Designing a nanobody against a DUF4258 domain-containing protein

The target is a DUF4258 domain-containing protein from Bacillota: MLDKIRECIKEGKWAMTAHARARAGQRKIKDEEVVYALVNGEILENYPDDPRGPSALILGYTEDKRPLHVVCAFDPSGTLLIITVYEPQPPKWVDEKTRG

The starting binder is a nanobody (VHH) of 123 residues: QVQLQESGGGLVQAGGSLRLSCAASGQTLSLYAMGWFRQAPGKEREFVALIYLFDGSTYYADSVQGRFTISRDNAETTVYLQMNSLKPEDTAVYYCAANEDDANNRPKAYDYWGQGTQVTVSS

The two are predicted to dock like this:
């Protein structure tokens, strides 16, 4: 999955959903920060039972080392969809890798 | 903040039907998904059904696939669970749940919960 995510980013075959754009805007997370986190990130959780096809929670970091969580999937055409993005926070996340 | 209120639970004979409703109020435009979980006595809360609010796509637990249908009212943030061909093993407290940022179908991923509504299926 990580190799396919990086290929999609490299080829420009990606989009943010309307939900993801709204949440990124509220949280002041720039598109370039999301892209950087995805390219350099790791899979934190897999969601193989997502009805849109396999989806995952990606943990990455901005260049200034802020952790980001990016939820993403592939649509039927193979385009990477960024579903939502946020910085992990207590109490839901006790650290950037651990659910509370 | 978002508040969730379930309705529609009750007693029904096996083979019967019920329709549950979940009305969301508050800052509902921030919601990403709404769904249903259930908990039978002495068991863990289990996933039943999920609807993504941005595109209306749905997902079901294997145990209810083909018998239950989740849907929503486009004009308001109300989600319905139509339960058909009910079996005694469907007896549980049914909880409405919602989240802002998570596609995970596990209970820990959901930010908001209703109080629950009892569904009892007699044989």
């Amino acid at each position: 999955m990580l190799d396919k995510i990086r290929e999609c980013i490299k080829e420009g075959k990606w989009a943010m959903t309307a939900h993801a754009r709204a949440r990124a805007g509220q949280r002041k997370i720039k598109d370039e920060e999301v892209v950087y986190a995805l390219v350099n990130g790791e899979i934190l959780e897999n969601y193989p039972d997502d009805p849109r096809g396999p989806s995952a929670l990606i943990l990455g970091y901005t260049e200034d080392k802020r952790p980001l969580h990016v939820v993403c999937a592939f649509d039927p055409s193979g385009t990477l969809l960024i579903i939502t993005v946020y910085e992990p926070q207590p109490p839901k996340w006790v650290d950037e890798k651990t659910r509370g | 903040q978002v508040q969730l209120q379930e309705s529609g639970g009750g007693l029904v004979q096996a083979g019967g039907s019920l329709r549950l409703s979940c009305a969301a109020s508050g800052q509902t435009l921030s919601l990403y998904a709404m769904g249903w979980f259930r908990q039978a006595p002495g068991k863990e809360r289990e996933f039943v059904a999920l609807i993504y609010l941005f595109d209306g796509s749905t997902y079901y637990a294997d145990s209810v696939q083909g018998r239950f249908t989740i849907s929503r009212d486009n004009a308001e943030t109300t989600v319905y669970l139509q339960m058909n061909s009910l079996k005694p093993e469907d007896t549980a407290v049914y909880y409405c749940a919602a989240n802002e940022d998570d596609a995970n179908n596990r209970p820990k991923a959901y930010d908001y919960w209703g109080q629950g509504t009892q569904v009892t299926v007699s044989s």

The site on the target includes H19, R23 and R27 in helices, and E45, N46, Y47, V71, I83, T84 and Y86 in strands. Loops supply P48, D49, D50, P51, R52, K92 and R99, so the surface mixes both kinds of charge with aromatic and aliphatic side chains.

Residues are numbered sequentially along each chain, not by an antibody scheme, and CDR1, CDR2 and CDR3 are the nanobody's binding loops. All structures and outcomes here are computed, and no experiment supports these predictions of interface quality. Each mutant is made from, and compared with, the best design so far, called the incumbent. At first this is the starting nanobody, which cannot be placed on the target with confidence.

1. Q: What does D101F do, putting an aromatic ring in place of an acid in the binder's CDR3? A: Predicted affinity falls. The change removes a charge and adds hydrophobic bulk, but neither design has a reliable pose, so contacts cannot explain the result.

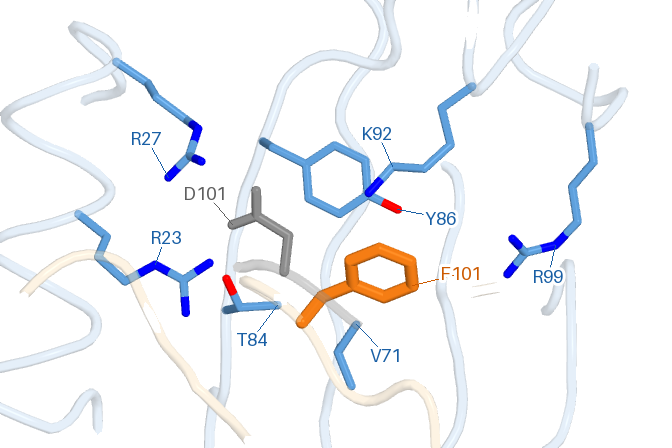
D101F is shown with the old side chain in gray, the new one in orange, and target residues including R23, R27, T84 and Y86 in blue. Only one of the repeated predictions is pictured each time, with dashes for its possible hydrogen bonds; some don't hold up in repeat predictions, and the text doesn't count them.

2. Q: What if CDR3 takes D101E, N104L and D111F together? A: This mutant lowers predicted affinity. Position 101 keeps its charge on a longer side chain, while the other two become hydrophobic. With no trustworthy pose and three changes at once, the cause stays open.

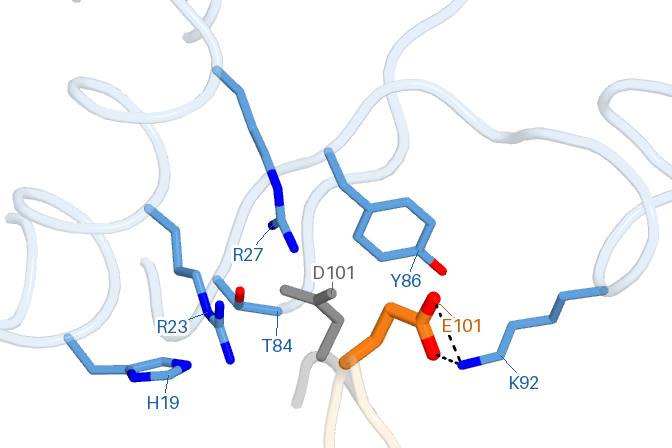
D101E is shown with target H19, R23, R27, T84, Y86 and K92.

3. Q: How do D101Q, A103H and N105Y fare, making CDR3 less acidic and more aromatic? A: Predicted affinity drops, and the starting design remains the incumbent. The binder's placement is still uncertain, so there are no contacts to compare.

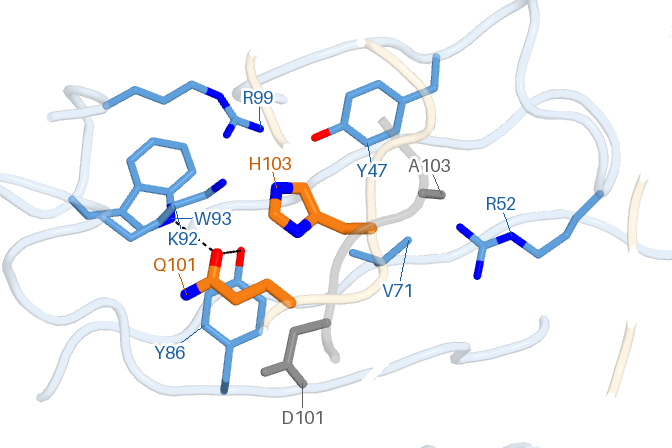
D101Q and A103H appear with target residues including Y47, R52, V71 and Y86.

4. Q: What follows from F54D in CDR2 with K108Y in CDR3? A: Predicted affinity rises, and this mutant becomes the incumbent. A confident pose emerges, in which binder D54 forms a salt bridge with target R52 and binder Y108 rests against target R99. Adding an acid and removing a lysine plausibly suits an arginine-rich site, and a tyrosine ring offers a flat face for an arginine to lie on. Both changes carry forward, though neither can be credited alone.

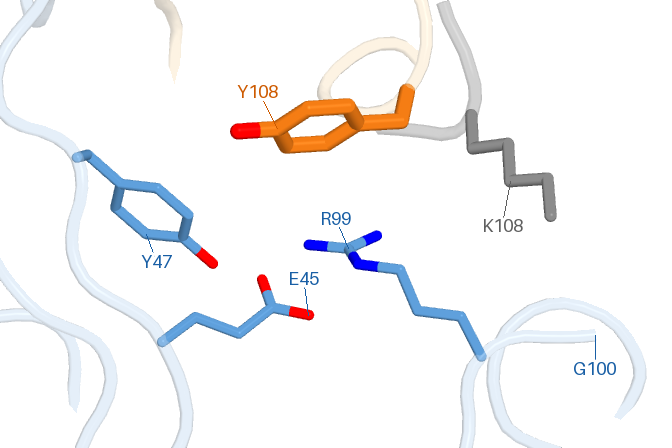
K108Y is drawn with target E45, Y47, R99 and G100.

5. Q: What is the effect of S57R in CDR2 and N104F in CDR3? A: Predicted affinity falls, and the pose becomes uncertain. In the incumbent, binder S57 only grazes target R52, and binder N104 brushes target Y47, D50 and P51. A new arginine might repel R52, or the phenyl ring might crowd the target loop, but this mutant cannot separate those possibilities.

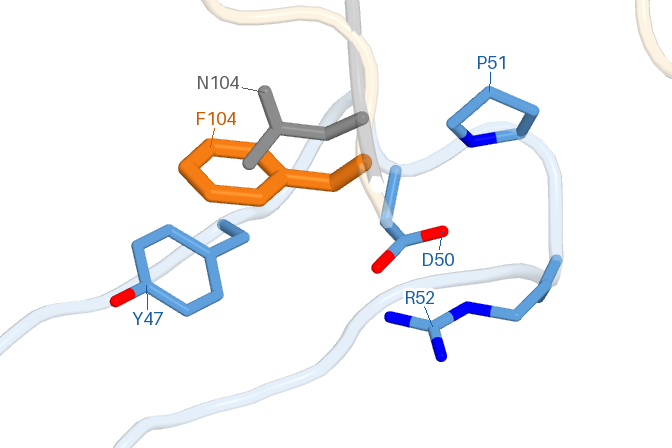
N104F is shown with target Y47, D50, P51 and R52.

6. Q: What does N104K alone do in CDR3? A: Predicted affinity stays about level, so the incumbent stands. Where the asparagine made only glancing contact, the lysine lies against target Y47 and D50 and forms a salt bridge with D50. Meanwhile, binder Y59 loses its packing against target R52, which may cancel the benefit of the new charge pair.

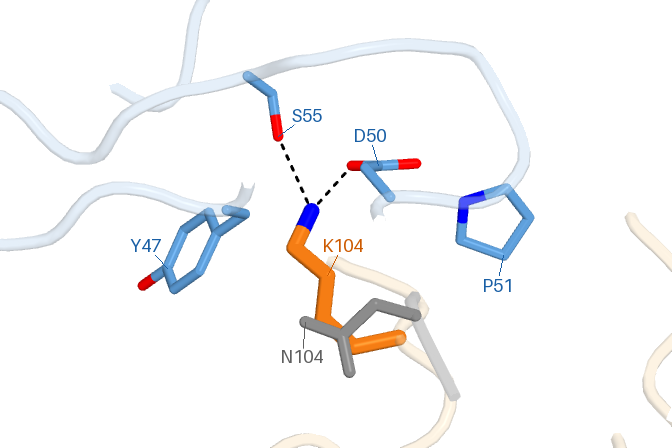
N104K appears with target Y47, D50, P51 and S55.

7. Q: How does the binder respond to D55E in CDR2 and E100M in CDR3? A: Its predicted affinity falls. In the incumbent, binder D55 makes a salt bridge with target R52, and binder E100 makes backbone hydrogen bonds to target H19 and R23. The mutant has no dependable pose. Methionine could in principle keep backbone bonds, so the cost may come from losing an acid near basic residues, or from the longer reach at position 55.

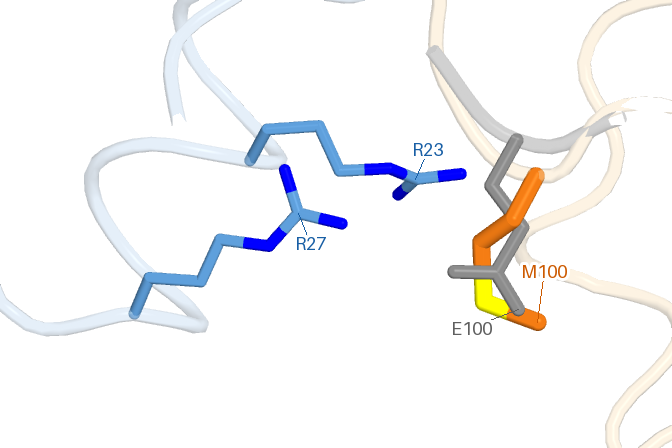
E100M is laid onto the earlier design's pose, with target R23 and R27.

8. Q: What happens with D101H in CDR3? A: Predicted affinity goes down, and the binder can no longer be placed reliably. The incumbent shows what is given up: binder D101 forms salt bridges with target R23 and R27, hydrogen-bonds to target T84, and fits against T84 and Y86. Histidine can make hydrogen bonds, but it is larger and lacks the negative charge that probably holds this position to the arginines.

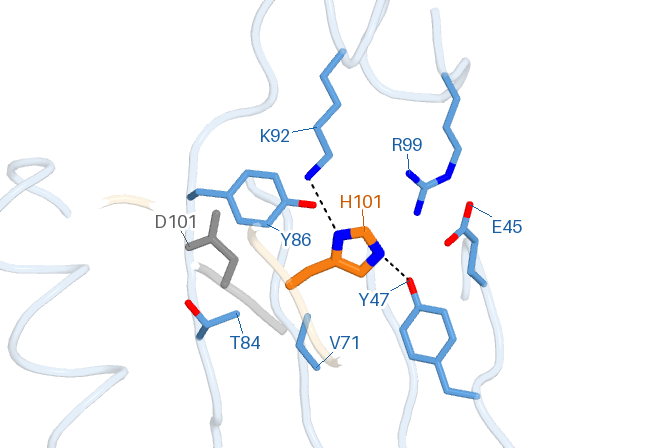
D101H is drawn with target residues including Y47, V71, T84 and Y86.

9. Q: What about D101L, a hydrophobic side chain at the same position? A: Predicted affinity falls steeply, with no convincing pose. Leucine branches much as aspartate does, but its side chain can neither pair with target R23 and R27 nor hydrogen-bond to target T84. Shape alone appears to be insufficient here.

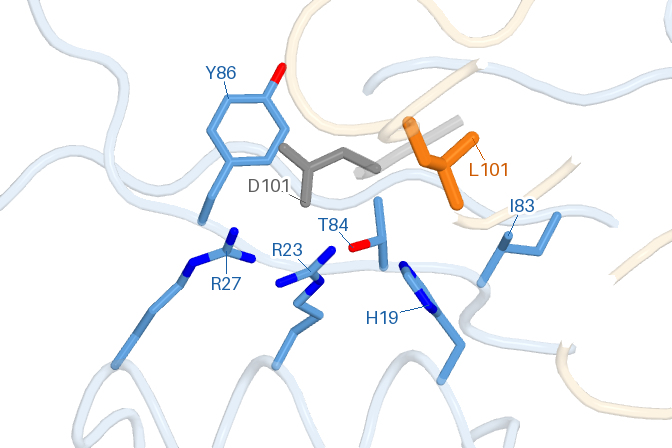
D101L is shown with target H19, R23, R27, I83, T84 and Y86.

10. Q: What does the larger ring of Y59W do in CDR2? A: It leaves predicted affinity essentially unchanged and is not kept. The tyrosine lies against target P51 and R52, whereas the tryptophan covers target D49, D50 and P51. Binder D102 also gains a salt bridge with target K92. Either aromatic side chain seems able to use this loop, and the rearranged contacts bring no clear advantage.

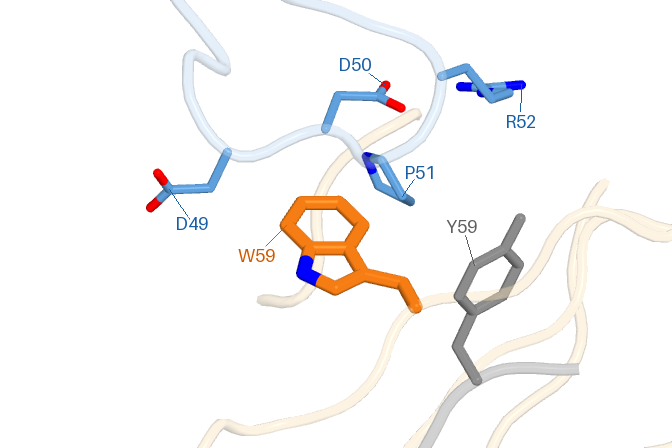
Y59W appears with target D49, D50, P51 and R52.

11. Q: What comes of N104G, R106S and A109P, all in CDR3? A: Predicted affinity declines, and confidence in the pose is lost. In the incumbent, binder R106 forms a salt bridge with target D49, while binder N104 skims target Y47, D50 and P51, and binder A109 just reaches target K92. Serine cannot replace that salt bridge. Glycine also loosens a backbone and proline restricts it, so an altered loop shape is another possible cause.

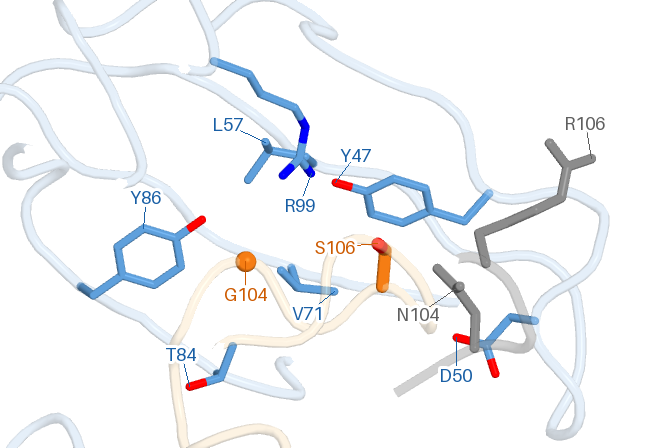
N104G and R106S are laid onto the earlier design's pose, with target residues including Y47, D50, V71 and R99.

12. Q: What happens when Y52F removes a hydroxyl from CDR2? A: Predicted affinity holds roughly steady, and the incumbent keeps its tyrosine. The hydrogen bond from binder Y52 to target D50 disappears, but phenylalanine still sits against target R52. In this pose, the hydroxyl appears dispensable.

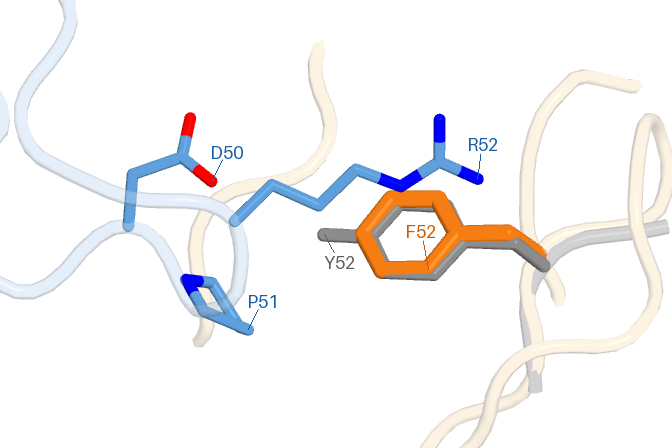
Y52F is drawn with target D50, P51 and R52.

13. Q: How does D101S fare, with a small polar side chain in CDR3? A: The fall in predicted affinity is large, and the mutant has no settled placement. Serine might still hydrogen-bond to target T84, but it cannot reproduce aspartate's salt bridges with target R23 and R27. Aromatic, aliphatic and small polar replacements have now each lost ground, which points to the importance of the charge.

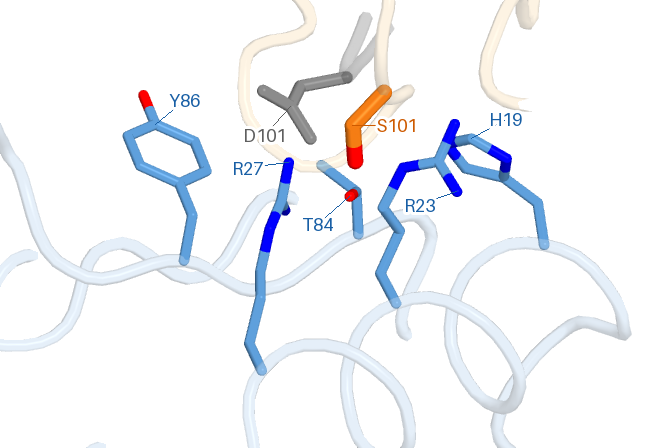
D101S is laid onto the earlier design's pose, with target H19, R23, R27, T84 and Y86.

14. Q: What do Y52E and S57L in CDR2 do alongside D101Q in CDR3? A: Predicted affinity drops sharply, and the pose is unreliable. Binder position 52 loses the ring that lay against target R52, and it now carries an acid where it once hydrogen-bonded to target D50. Position 57, which only grazed R52, gains bulk. Glutamine at 101 lacks the charge that paired with target R23 and R27. That loss fits the single changes at 101, although the CDR2 changes may contribute too.

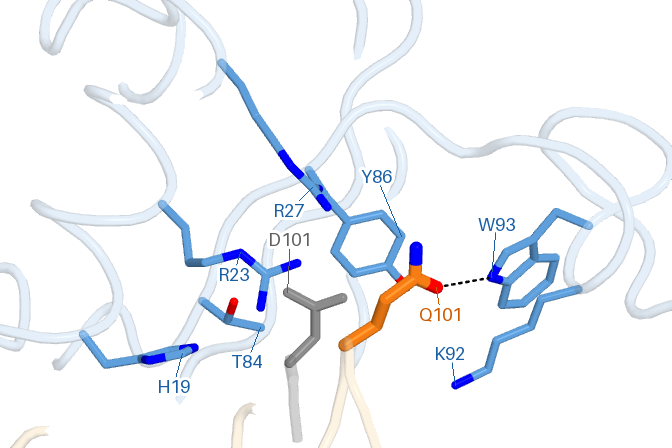
D101Q appears with target residues including H19, R23, R27, T84 and Y86.

15. Q: What is the effect of A109L, which enlarges a hydrophobic side chain in CDR3? A: Predicted affinity rises sharply, making this mutant the incumbent. Alanine only just reached target K92, whereas L109 makes a backbone hydrogen bond to it. Elsewhere, binder F47 settles against target P51, and target R52 changes partners: it gains a hydrogen bond with binder Y52 and a salt bridge with binder D102, while losing its salt bridges with binder D54 and D55. Binder E100 also loses its backbone bond to target H19. A backbone bond does not itself require leucine, so the side chain may act indirectly, by changing how CDR3 sits.

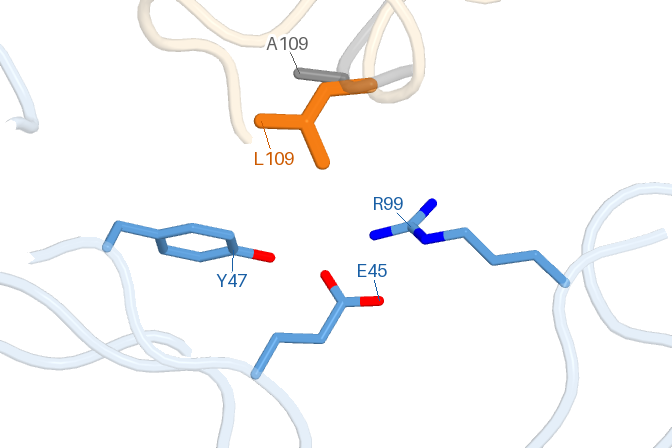
A109L is shown with target E45, Y47 and R99.

16. Q: What follows from L31V in CDR1, S57I in CDR2 and N99S in CDR3? A: Predicted affinity goes up, and all three changes are kept. Binder V31 grazes target R23 as leucine did, position 57 has no persistent target contact before or after, and position 99 gives up a faint touch on target K92. Elsewhere, binder D101 gains a backbone hydrogen bond to target T84. Binder F47 leaves target P51, and binder N105 loses its bond to the backbone of target D49. The changed residues' own contacts do not explain the gain, and no single change can claim it.

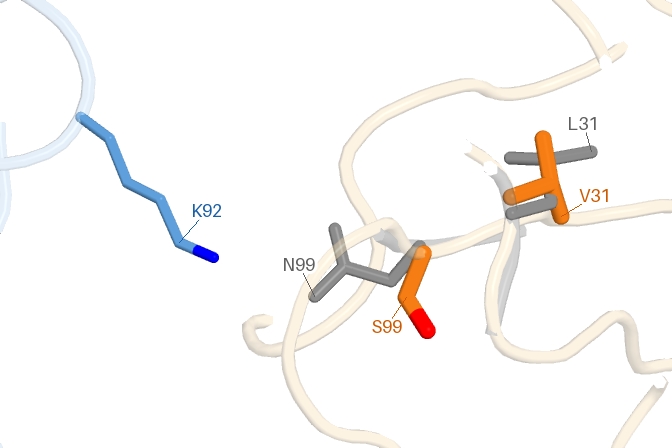
L31V and N99S are drawn with target K92.

The best design overall carries L31V, F54D, S57I, N99S, K108Y and A109L. Its modelled interface is confident, and its predicted affinity is far above that of the start.

Its sequence is: QVQLQESGGGLVQAGGSLRLSCAASGQTLSVYAMGWFRQAPGKEREFVALIYLDDGITYYADSVQGRFTISRDNAETTVYLQMNSLKPEDTAVYYCAASEDDANNRPYLYDYWGQGTQVTVSS

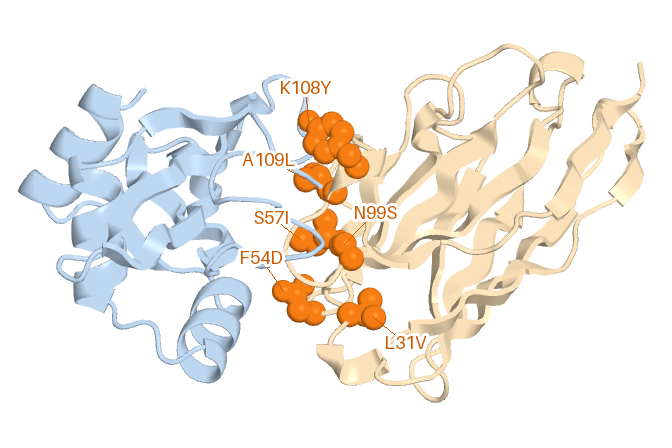
The whole final complex shows the target in pale blue and the binder in pale orange, with side chains that differ from the start as orange spheres.

Against this target, the predictions favor a CDR3 that matches the site's charges locally. The clearest preference is for aspartate at binder position 101, which pairs with target R23 and R27, lies against Y86, and makes backbone hydrogen bonds to H19 and T84. Binder D102 and D111 pair with target R52 and K92, respectively. Target D49 takes a salt bridge from binder R106 and a hydrogen bond from binder N105.

Aromatic side chains surround these charges: binder Y32 against target H19, Y52 against target R52, Y59 against target P51 and R52, and Y108 against target Y47 and R99. Other rings are tolerated at 52 and 59 in the design where they are tried. The predictions also strongly favor leucine over alanine at 109, perhaps for loop shape, since its bond to target K92 is not among the final contacts.

Above all, the predictions argue against removing the acid at 101. Less certainly, because these changes come only in combinations, they disfavor losing binder E100, R106 or the ring at 52, and placing an arginine at 57, near target R52.